The target is an HTH HARE-type domain-containing protein, or possibly one domain of it. Its binding site is largely helical, with contributions from loops and strands.

Target sequence: MIEEKILTEHPLGKSGKNISRHKYETIRQAMTEALRNKELTHTELMNQLNESLKGKFPDNISWYAETVKLDLEARKIIQRTDSKPQKYRLK

The binder is a nanobody of 119 residues, numbered sequentially rather than by an antibody scheme.

Starting sequence: EVQLVESGGGLVQAGGSLRLSCAASGFDVELNTMYWYRQAPGKQRVVVASISTLDDIKYSNSVKGRFTISRDNAKNTVYLQMNSLKPEDTAVYYCARISYLPTGREPHWGQGTQVTVSS

Predicted complex (target, then binder):
């Protein structure tokens, strides 16, 4: 079965990944919900996504989360903070 | 908790206009694909307009050129401007957000707002 794909963006202009639109939207929605009114480190964000999708997502959660995180940074939907350790927040 | 509250419906004569509002809470309308559906008496709910996470806007053929979907991110609100209304536009109008599940997609619905267009 052919599934709609989306080409993700990369903040440094590098080649993105051509992934299932449904998987992209699943991760994007989970990620933006995790960051609603919060700032999270990379590890905290990955942990929250793994917990919310564990046993339910039909592929590698961490790989998709990293891929979509870069896309959302490139699209200026999320940003890195100046804090130590560095965190992510909705822009 | 995700909540959607539609308002702005009413009784209007054919050729008139109404503006529907959908106040959202528990999520950001800016970051979600948002839909307007309608359900005419005895019919299934059908999509009339959408605005995607990438700001692509789509309309059903029956409303194209007459309805305009928009959003106000500061108010977390989606609108449907309905012009040149016809009796066949009579329906309960629902605002919806798509919840993406790992195995599928499910709309989250508001309670709906009644639009009645008299001839």
């Amino acid at each position: 079965m052919i599934e709609e794909k989306i080409l993700t963006e990369h903040p440094l202009g590098k080649s993105g990944k051509n992934i299932s639109r449904h998987k992209y939207e699943t991760i994007r929605q989970a990620m933006t919900e995790a960051l609603r009114n919060k700032e999270l480190t990379h590890t905290e964000l990955m942990n929250q996504l793994n917990e919310s999708l564990k046993g339910k997502f039909p592929d590698n959660i961490s790989w998709y989360a990293e891929t979509v995180k870069l896309d959302l940074e490139a699209r200026k939907i999320i940003q890195r903070t100046d804090s130590k350790p560095q965190k992510y927040r909705l822009k | 908790e995700v909540q959607l509250v539609e308002s702005g419906g009413g009784l209007v004569q054919a050729g008139g206009s109404l503006r529907l509002s959908c106040a959202a809470s528990g999520f950001d309308v800016e970051l979600n694909t948002m839909y307007w559906y309608r359900q005419a008496p005895g019919k299934q709910r059908v999509v009339v307009a959408s605005i995607s996470t990438l700001d692509d806007i789509k309309y059903s053929n029956s409303v194209k050129g007459r309805f305009t979907i928009s959003r106000d991110n500061a108010k977390n609100t989606v609108y449907l401007q309905m012009n040149s209304l016809k009796p066949e536009d009579t329906a309960v109008y629902y605002c919806a957000r798509i919840s993406y599940l790992p195995t599928g997609r499910e709309p989250h619905w508001g309670q709906g707002t009644q639009v009645t267009v008299s001839s």

At the start, the binder's CDR1 loop meets target Q29, T32, R36 and L90, CDR2 meets target E25, R28 and R75, and CDR3 lies along target H22 to E33 and reaches K56 and F57. Each variant is compared with the parent sequence, the best design up to that point. All structures and effects on binding are computed, and none has been tested experimentally.

## Variant 1: positions 26 and 56

The substitutions are G to H at position 26 and D to E at position 56. Binder G26 grazes target R36, and binder D56 has no steady partner. In terms of predicted binding, the pair is an improvement over the parent sequence and is carried forward.

H26 still only grazes R36, but E56 forms a salt bridge with target R21, despite lying near the like-charged target E4. The longer reach of glutamate may explain the gain, although neither substitution is tested alone.

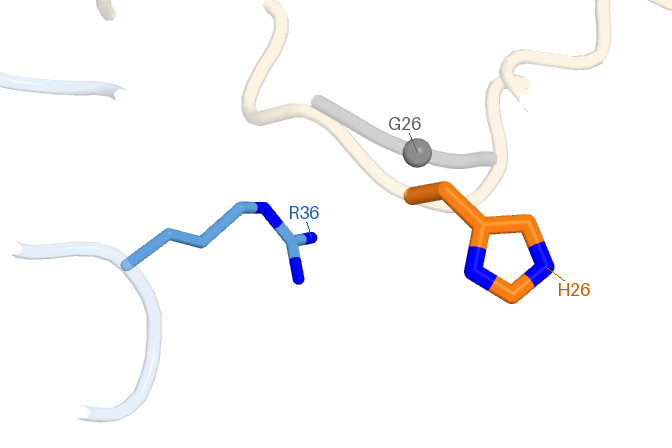
G to H at position 26 near target R36, with the old side chain gray, the new one orange and target residues blue. The close-ups each come from a single predicted structure, whose polar contacts are dashed; the text counts only contacts that most of the models share.

## Variant 2: positions 98 and 104

I to L at position 98 accompanies G to N at position 104. Binder I98 has a backbone hydrogen bond to target Q29, while G104 brushes target H22. In this variant, the binder's modeled hold on the target is stronger, and both substitutions are kept.

L98 retains the bond, and N104 has no steady contact. Binder L101 trades its backbone bond to H22 for packing on target Q29 and A30, and binder P102 leaves target T26 and F57. The benefit may come from how CDR3 sits as a whole.

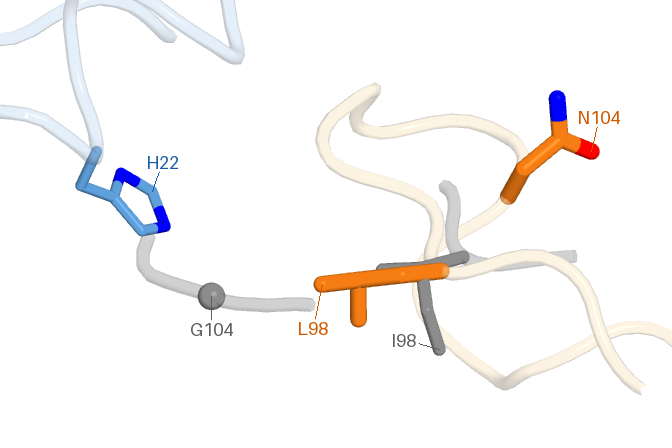
I to L at position 98 and G to N at position 104, with target H22.

## Variant 3: positions 26 and 32

H to F at position 26 replaces a residue lightly touching target E33 and R36, and N to D at position 32 replaces one hydrogen-bonded to target Q29. Should the binder carry both, its affinity is predicted to fall sharply.

D32 still bonds to Q29, and F26 adds a backbone bond to R36, so the contacts do not explain the loss. The new carboxylate may be unwelcome beside a target helix already bearing E25 and E33.

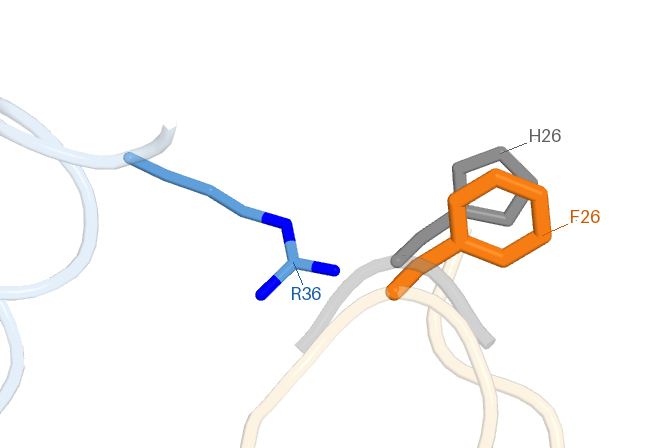
H to F at position 26, with target R36.

## Variant 4: position 30

E to R at position 30 reverses the charge of a residue in marginal contact with target R28. This variant is expected to bind more tightly than the parent sequence, and it becomes the new parent.

R30 hydrogen-bonds to the backbone of target K91, while binder L31 gains packing on target I77 and binder L54 on target R75. A long hydrogen-bond donor probably suits this basic neighborhood better than an acid does.

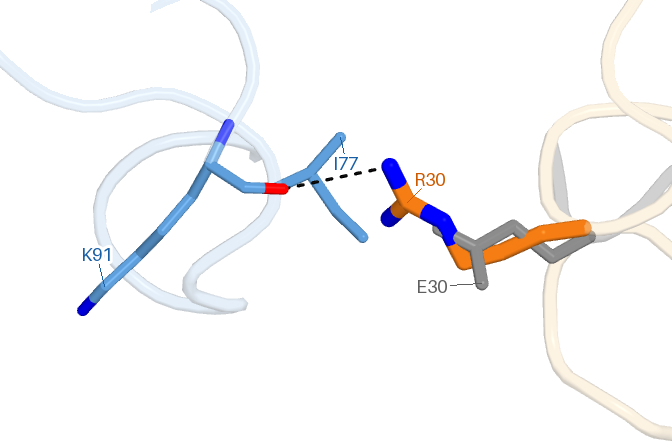
E to R at position 30, with target I77 and K91.

## Variant 5: position 98

L to D at position 98 puts a charge on a residue with a backbone bond to target Q29. For predicted binding, this is a large step backward from the parent sequence.

D98 merely brushes Q29, which now bonds to binder L101. Binder L31 and T53 lose packing on target I77 and E25, respectively. Such scattered effects suggest that a hydrophobic side chain here helps seat the loops.

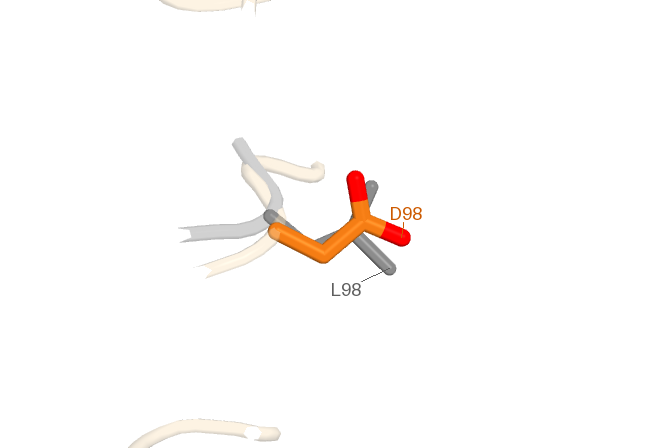
L to D at position 98, with no target residue near enough to draw.

## Variant 6: position 98 again

L to I at position 98 restores the starting residue in place of the leucine bonded to target Q29. With isoleucine, the binder's computed hold on the target is weaker.

The backbone bond survives, but binder L31 no longer rests on target T32. This isolates a preference for leucine, probably one of shape, since isoleucine is similarly hydrophobic but branches closer to the backbone.

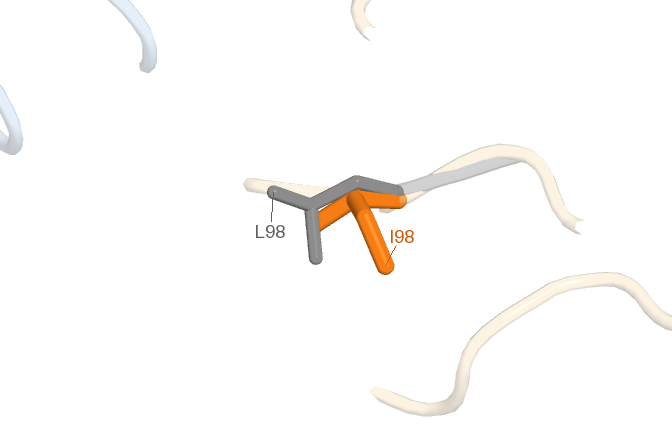
L to I at position 98, with no target residue in range.

## Variant 7: positions 26, 30 and 31

This variant combines H to E at position 26, R to Y at position 30 and L to W at position 31. In the parent, H26 grazes target R36, R30 bonds to target K91, and L31 nestles against target T32, I77 and L90. Should the binder carry all three, its predicted affinity will drop steeply.

The model finds no reliable placement for the binder, so new contacts cannot be assigned. Tryptophan may be too large for the patch, and the arginine bond may be missed.

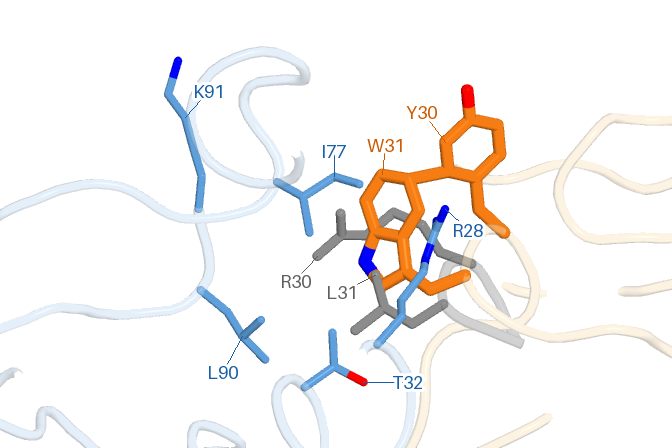
L to W at position 31 and R to Y at position 30, with target R28, T32, I77, L90 and K91.

## Variant 8: positions 28 and 99

D to L at position 28 comes with S to F at position 99. Here binder D28 only skims target R36 and L90, and S99 skims target Q29. The variant is expected to bind far less tightly than the parent sequence.

L28 and F99 make only glancing contacts. Binder L101 and P102 gain backbone bonds to target H22 but lose packing on target Q29, A30 and L53. Either removing an acid near R36 or adding a ring at 99 could be responsible.

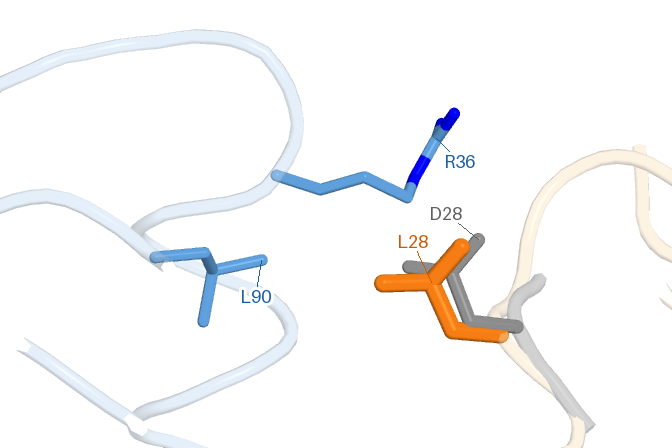
D to L at position 28, with target R36 and L90.

## Variant 9: positions 56 and 99

E to D at position 56 shortens the acid paired with target R21, and S to Y at position 99 enlarges a residue grazing target Q29. In terms of modeled binding, the pair is a major step backward.

D56 loses the salt bridge, Y99 lies against Q29, and CDR3 shifts as it does with phenylalanine. Aspartate again appears too short to reach R21, although the aromatic residue may share the blame.

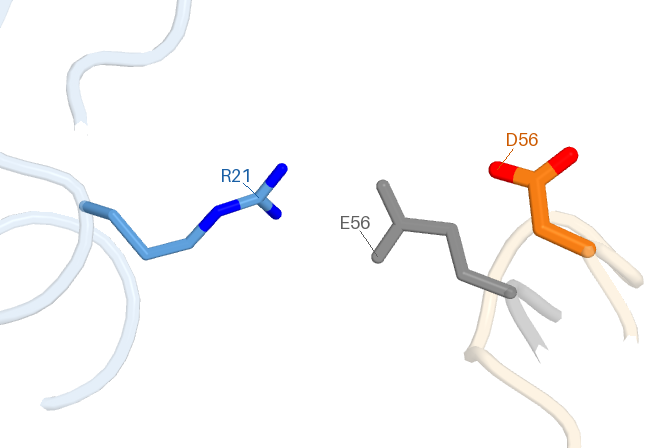
E to D at position 56, with target R21.

## Variant 10: positions 99 and 104

The substitutions are S to K at position 99 and N to G at position 104. Binder S99 brushes target Q29, and N104 has no steady partner. The binder's predicted hold on the target is essentially unchanged, so the parent sequence stays.

K99 also just brushes Q29. Binder G104 and L101 gain backbone bonds to target H22, and P102 regains target F57, while packing on target Q29, A30 and L53 is lost. These changes may roughly cancel.

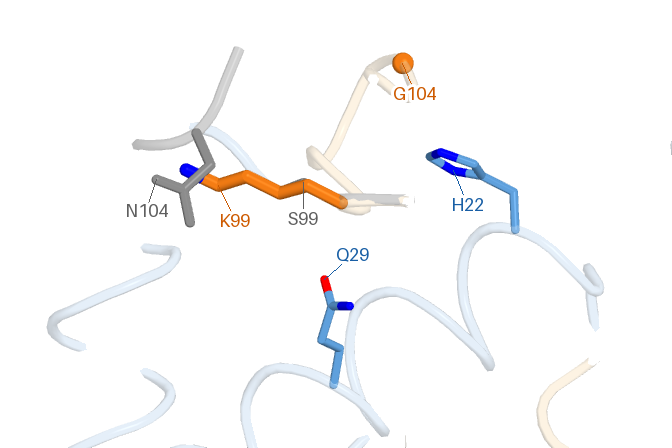
S to K at position 99 and N to G at position 104, with target H22 and Q29.

## Variant 11: positions 26, 99 and 107

H to G at position 26 joins S to K at position 99 and P to L at position 107. Binder H26 and S99 lightly touch target R36 and Q29, respectively, and P107 has no steady contact. Should the binder carry all three, its affinity is predicted to rise, and all are carried forward.

The new residues add no contacts themselves. Binder L101 gains backbone bonds to target H22 and T26, and P102 to H22, replacing packing on target Q29, A30 and L53. Much the same shift occurs in variants 8 and 9, so it cannot alone explain the gain, and no single substitution can be credited.

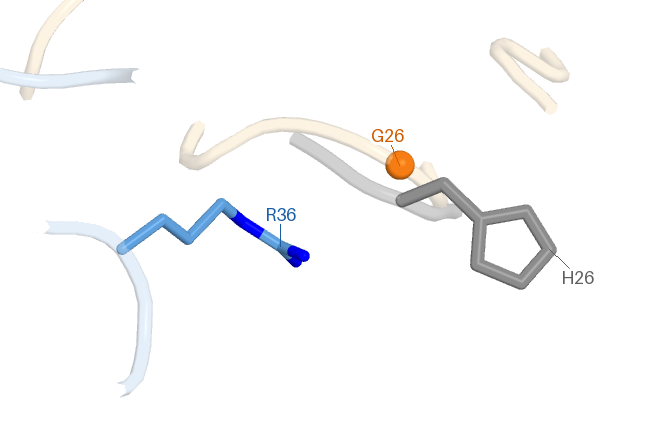
H to G at position 26, with target R36.

## Variant 12: positions 31 and 105

L to F at position 31 is paired with R to K at position 105. Binder L31 sits against target T32, I77 and L90, and R105 against target H22. This variant is expected to bind less tightly than the parent sequence.

Both new residues keep the same partners, leaving the cause unclear. Together with the tryptophan variant, the result hints that aromatic bulk fits poorly at 31.

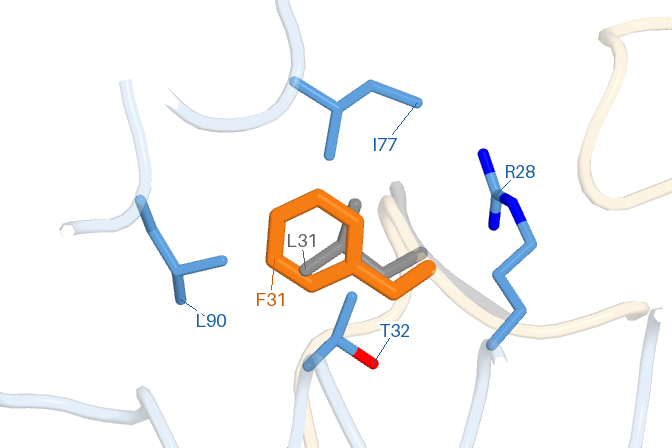
L to F at position 31, with target R28, T32, I77 and L90.

## Variant 13: positions 53 and 54

CDR2 receives T to L at position 53 and L to D at position 54. Binder T53 both packs against and hydrogen-bonds to target E25 and R28, while L54 rests on target R21 and R75. For computed binding, the pair is a step backward.

L53 keeps only the packing on R28, D54 has no steady contact, and binder E56 loses its bridge to R21. Leucine lacks the hydroxyl that bonds to E25, and the target arginines seem to offer position 54 a packing surface rather than an ion pair.

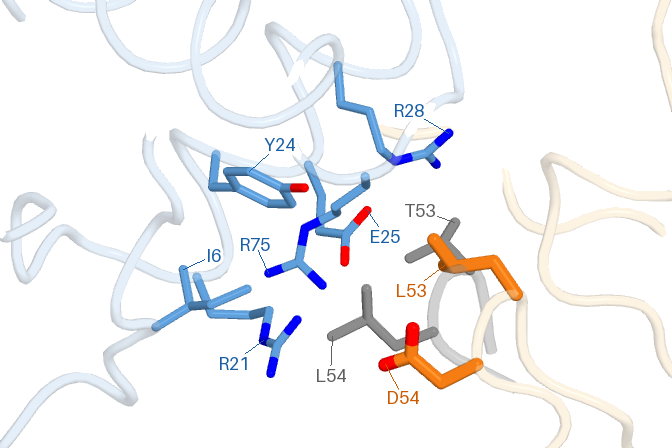
T to L at position 53 and L to D at position 54, with target residues including R21, E25, R28 and R75.

## Variant 14: positions 28 and 52

D to T at position 28 accompanies S to T at position 52. In this parent, D28 forms a salt bridge with target R36, and S52 grazes target R21. With both threonines, the binder's modeled hold is weaker.

T28 only skims R36, and T52 still grazes R21. The lost ion pair is the likeliest cause, although it is not isolated.

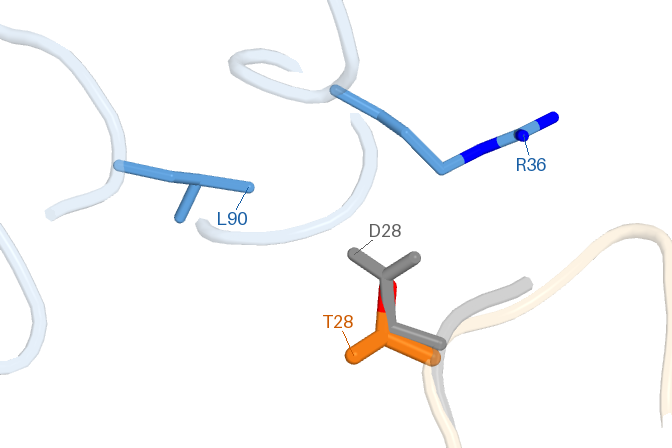
D to T at position 28, with target R36 and L90.

## Variant 15: position 105

R to Q at position 105 removes the charge from a residue lying against target H22. Should the binder carry it, its predicted affinity will hold about steady, and the parent sequence is retained.

Q105 lies against H22 too, suggesting that this contact does not need a positive charge.

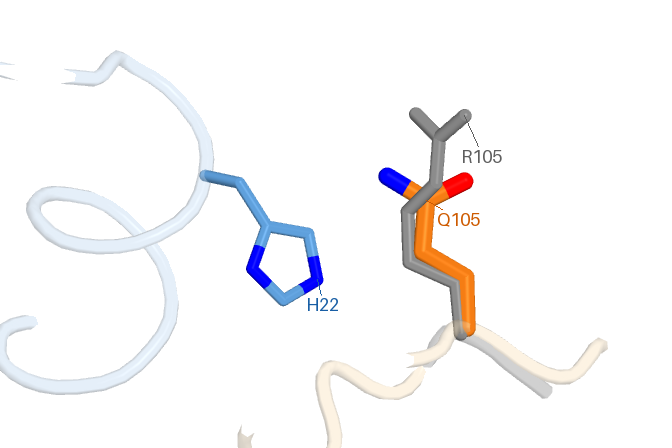
R to Q at position 105, with target H22.

## Variant 16: positions 27 and 28

F to N at position 27 comes with D to L at position 28. Binder F27 brushes target R36, the salt-bridge partner of D28. The variant is expected to bind less tightly than the parent sequence.

Neither new residue has a steady contact. Binder R97 also loses its salt bridge to target E33, and T53 and L98 lose their backbone bonds to the target. The missing acid plausibly contributes, and phenylalanine may help support CDR1.

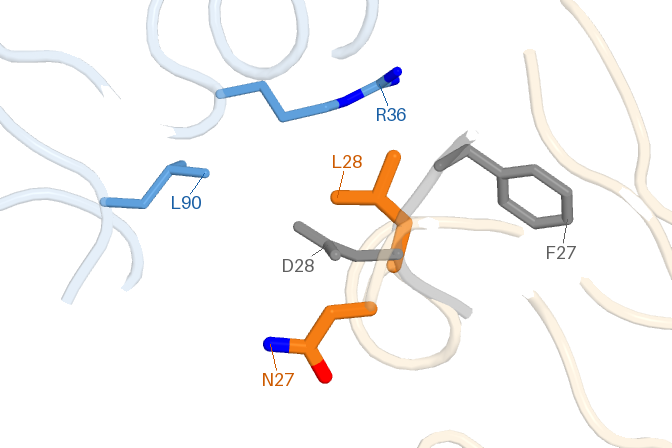
D to L at position 28 and F to N at position 27, with target R36 and L90.

## The resulting design

Variant 11 is the best of the series and is predicted to bind far better than the start. It differs from the start by R30, E56, L98, K99, N104 and L107.

Final sequence: EVQLVESGGGLVQAGGSLRLSCAASGFDVRLNTMYWYRQAPGKQRVVVASISTLDEIKYSNSVKGRFTISRDNAKNTVYLQMNSLKPEDTAVYYCARLKYLPTNRELHWGQGTQVTVSS

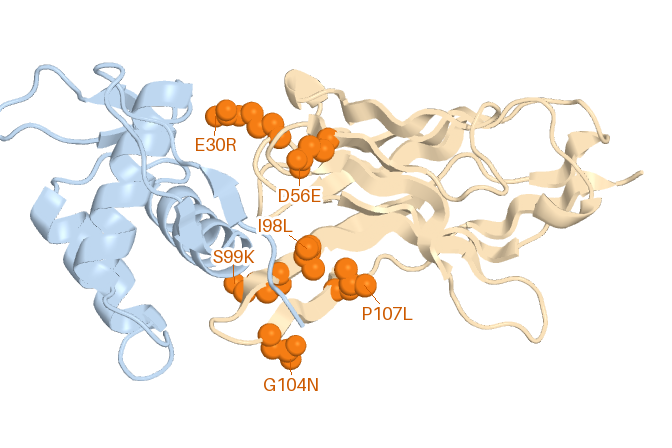
The final complex, with the target pale blue, the binder pale orange and side chains that differ from the start as orange spheres.

The predictions favor a binder that surrounds the target helix bearing Q29, to which binder N32, L98 and Y100 all hydrogen-bond. They favor complementary charges around it: binder D28 for target R36, the longer acid E56 for target R21, and R97 for target E33. Arginine at 30 reaches the backbone of target K91, and threonine at 53 supplies a hydroxyl for target E25. Leucine is the favored residue at 31 and 54 for packing, and at 98, apparently for loop shape. Binder L101 and P102 anchor CDR3 to target H22 through backbone bonds, while position 105 tolerates arginine or glutamine.

The predictions disfavor aspartate and, less strongly, isoleucine at 98. With less certainty, because the substitutions come in combinations, they also disfavor aromatic residues at 31 or 99, aspartate at 32 or 54, a shorter acid at 56, and loss of the acid at 28 or the hydroxyl at 53.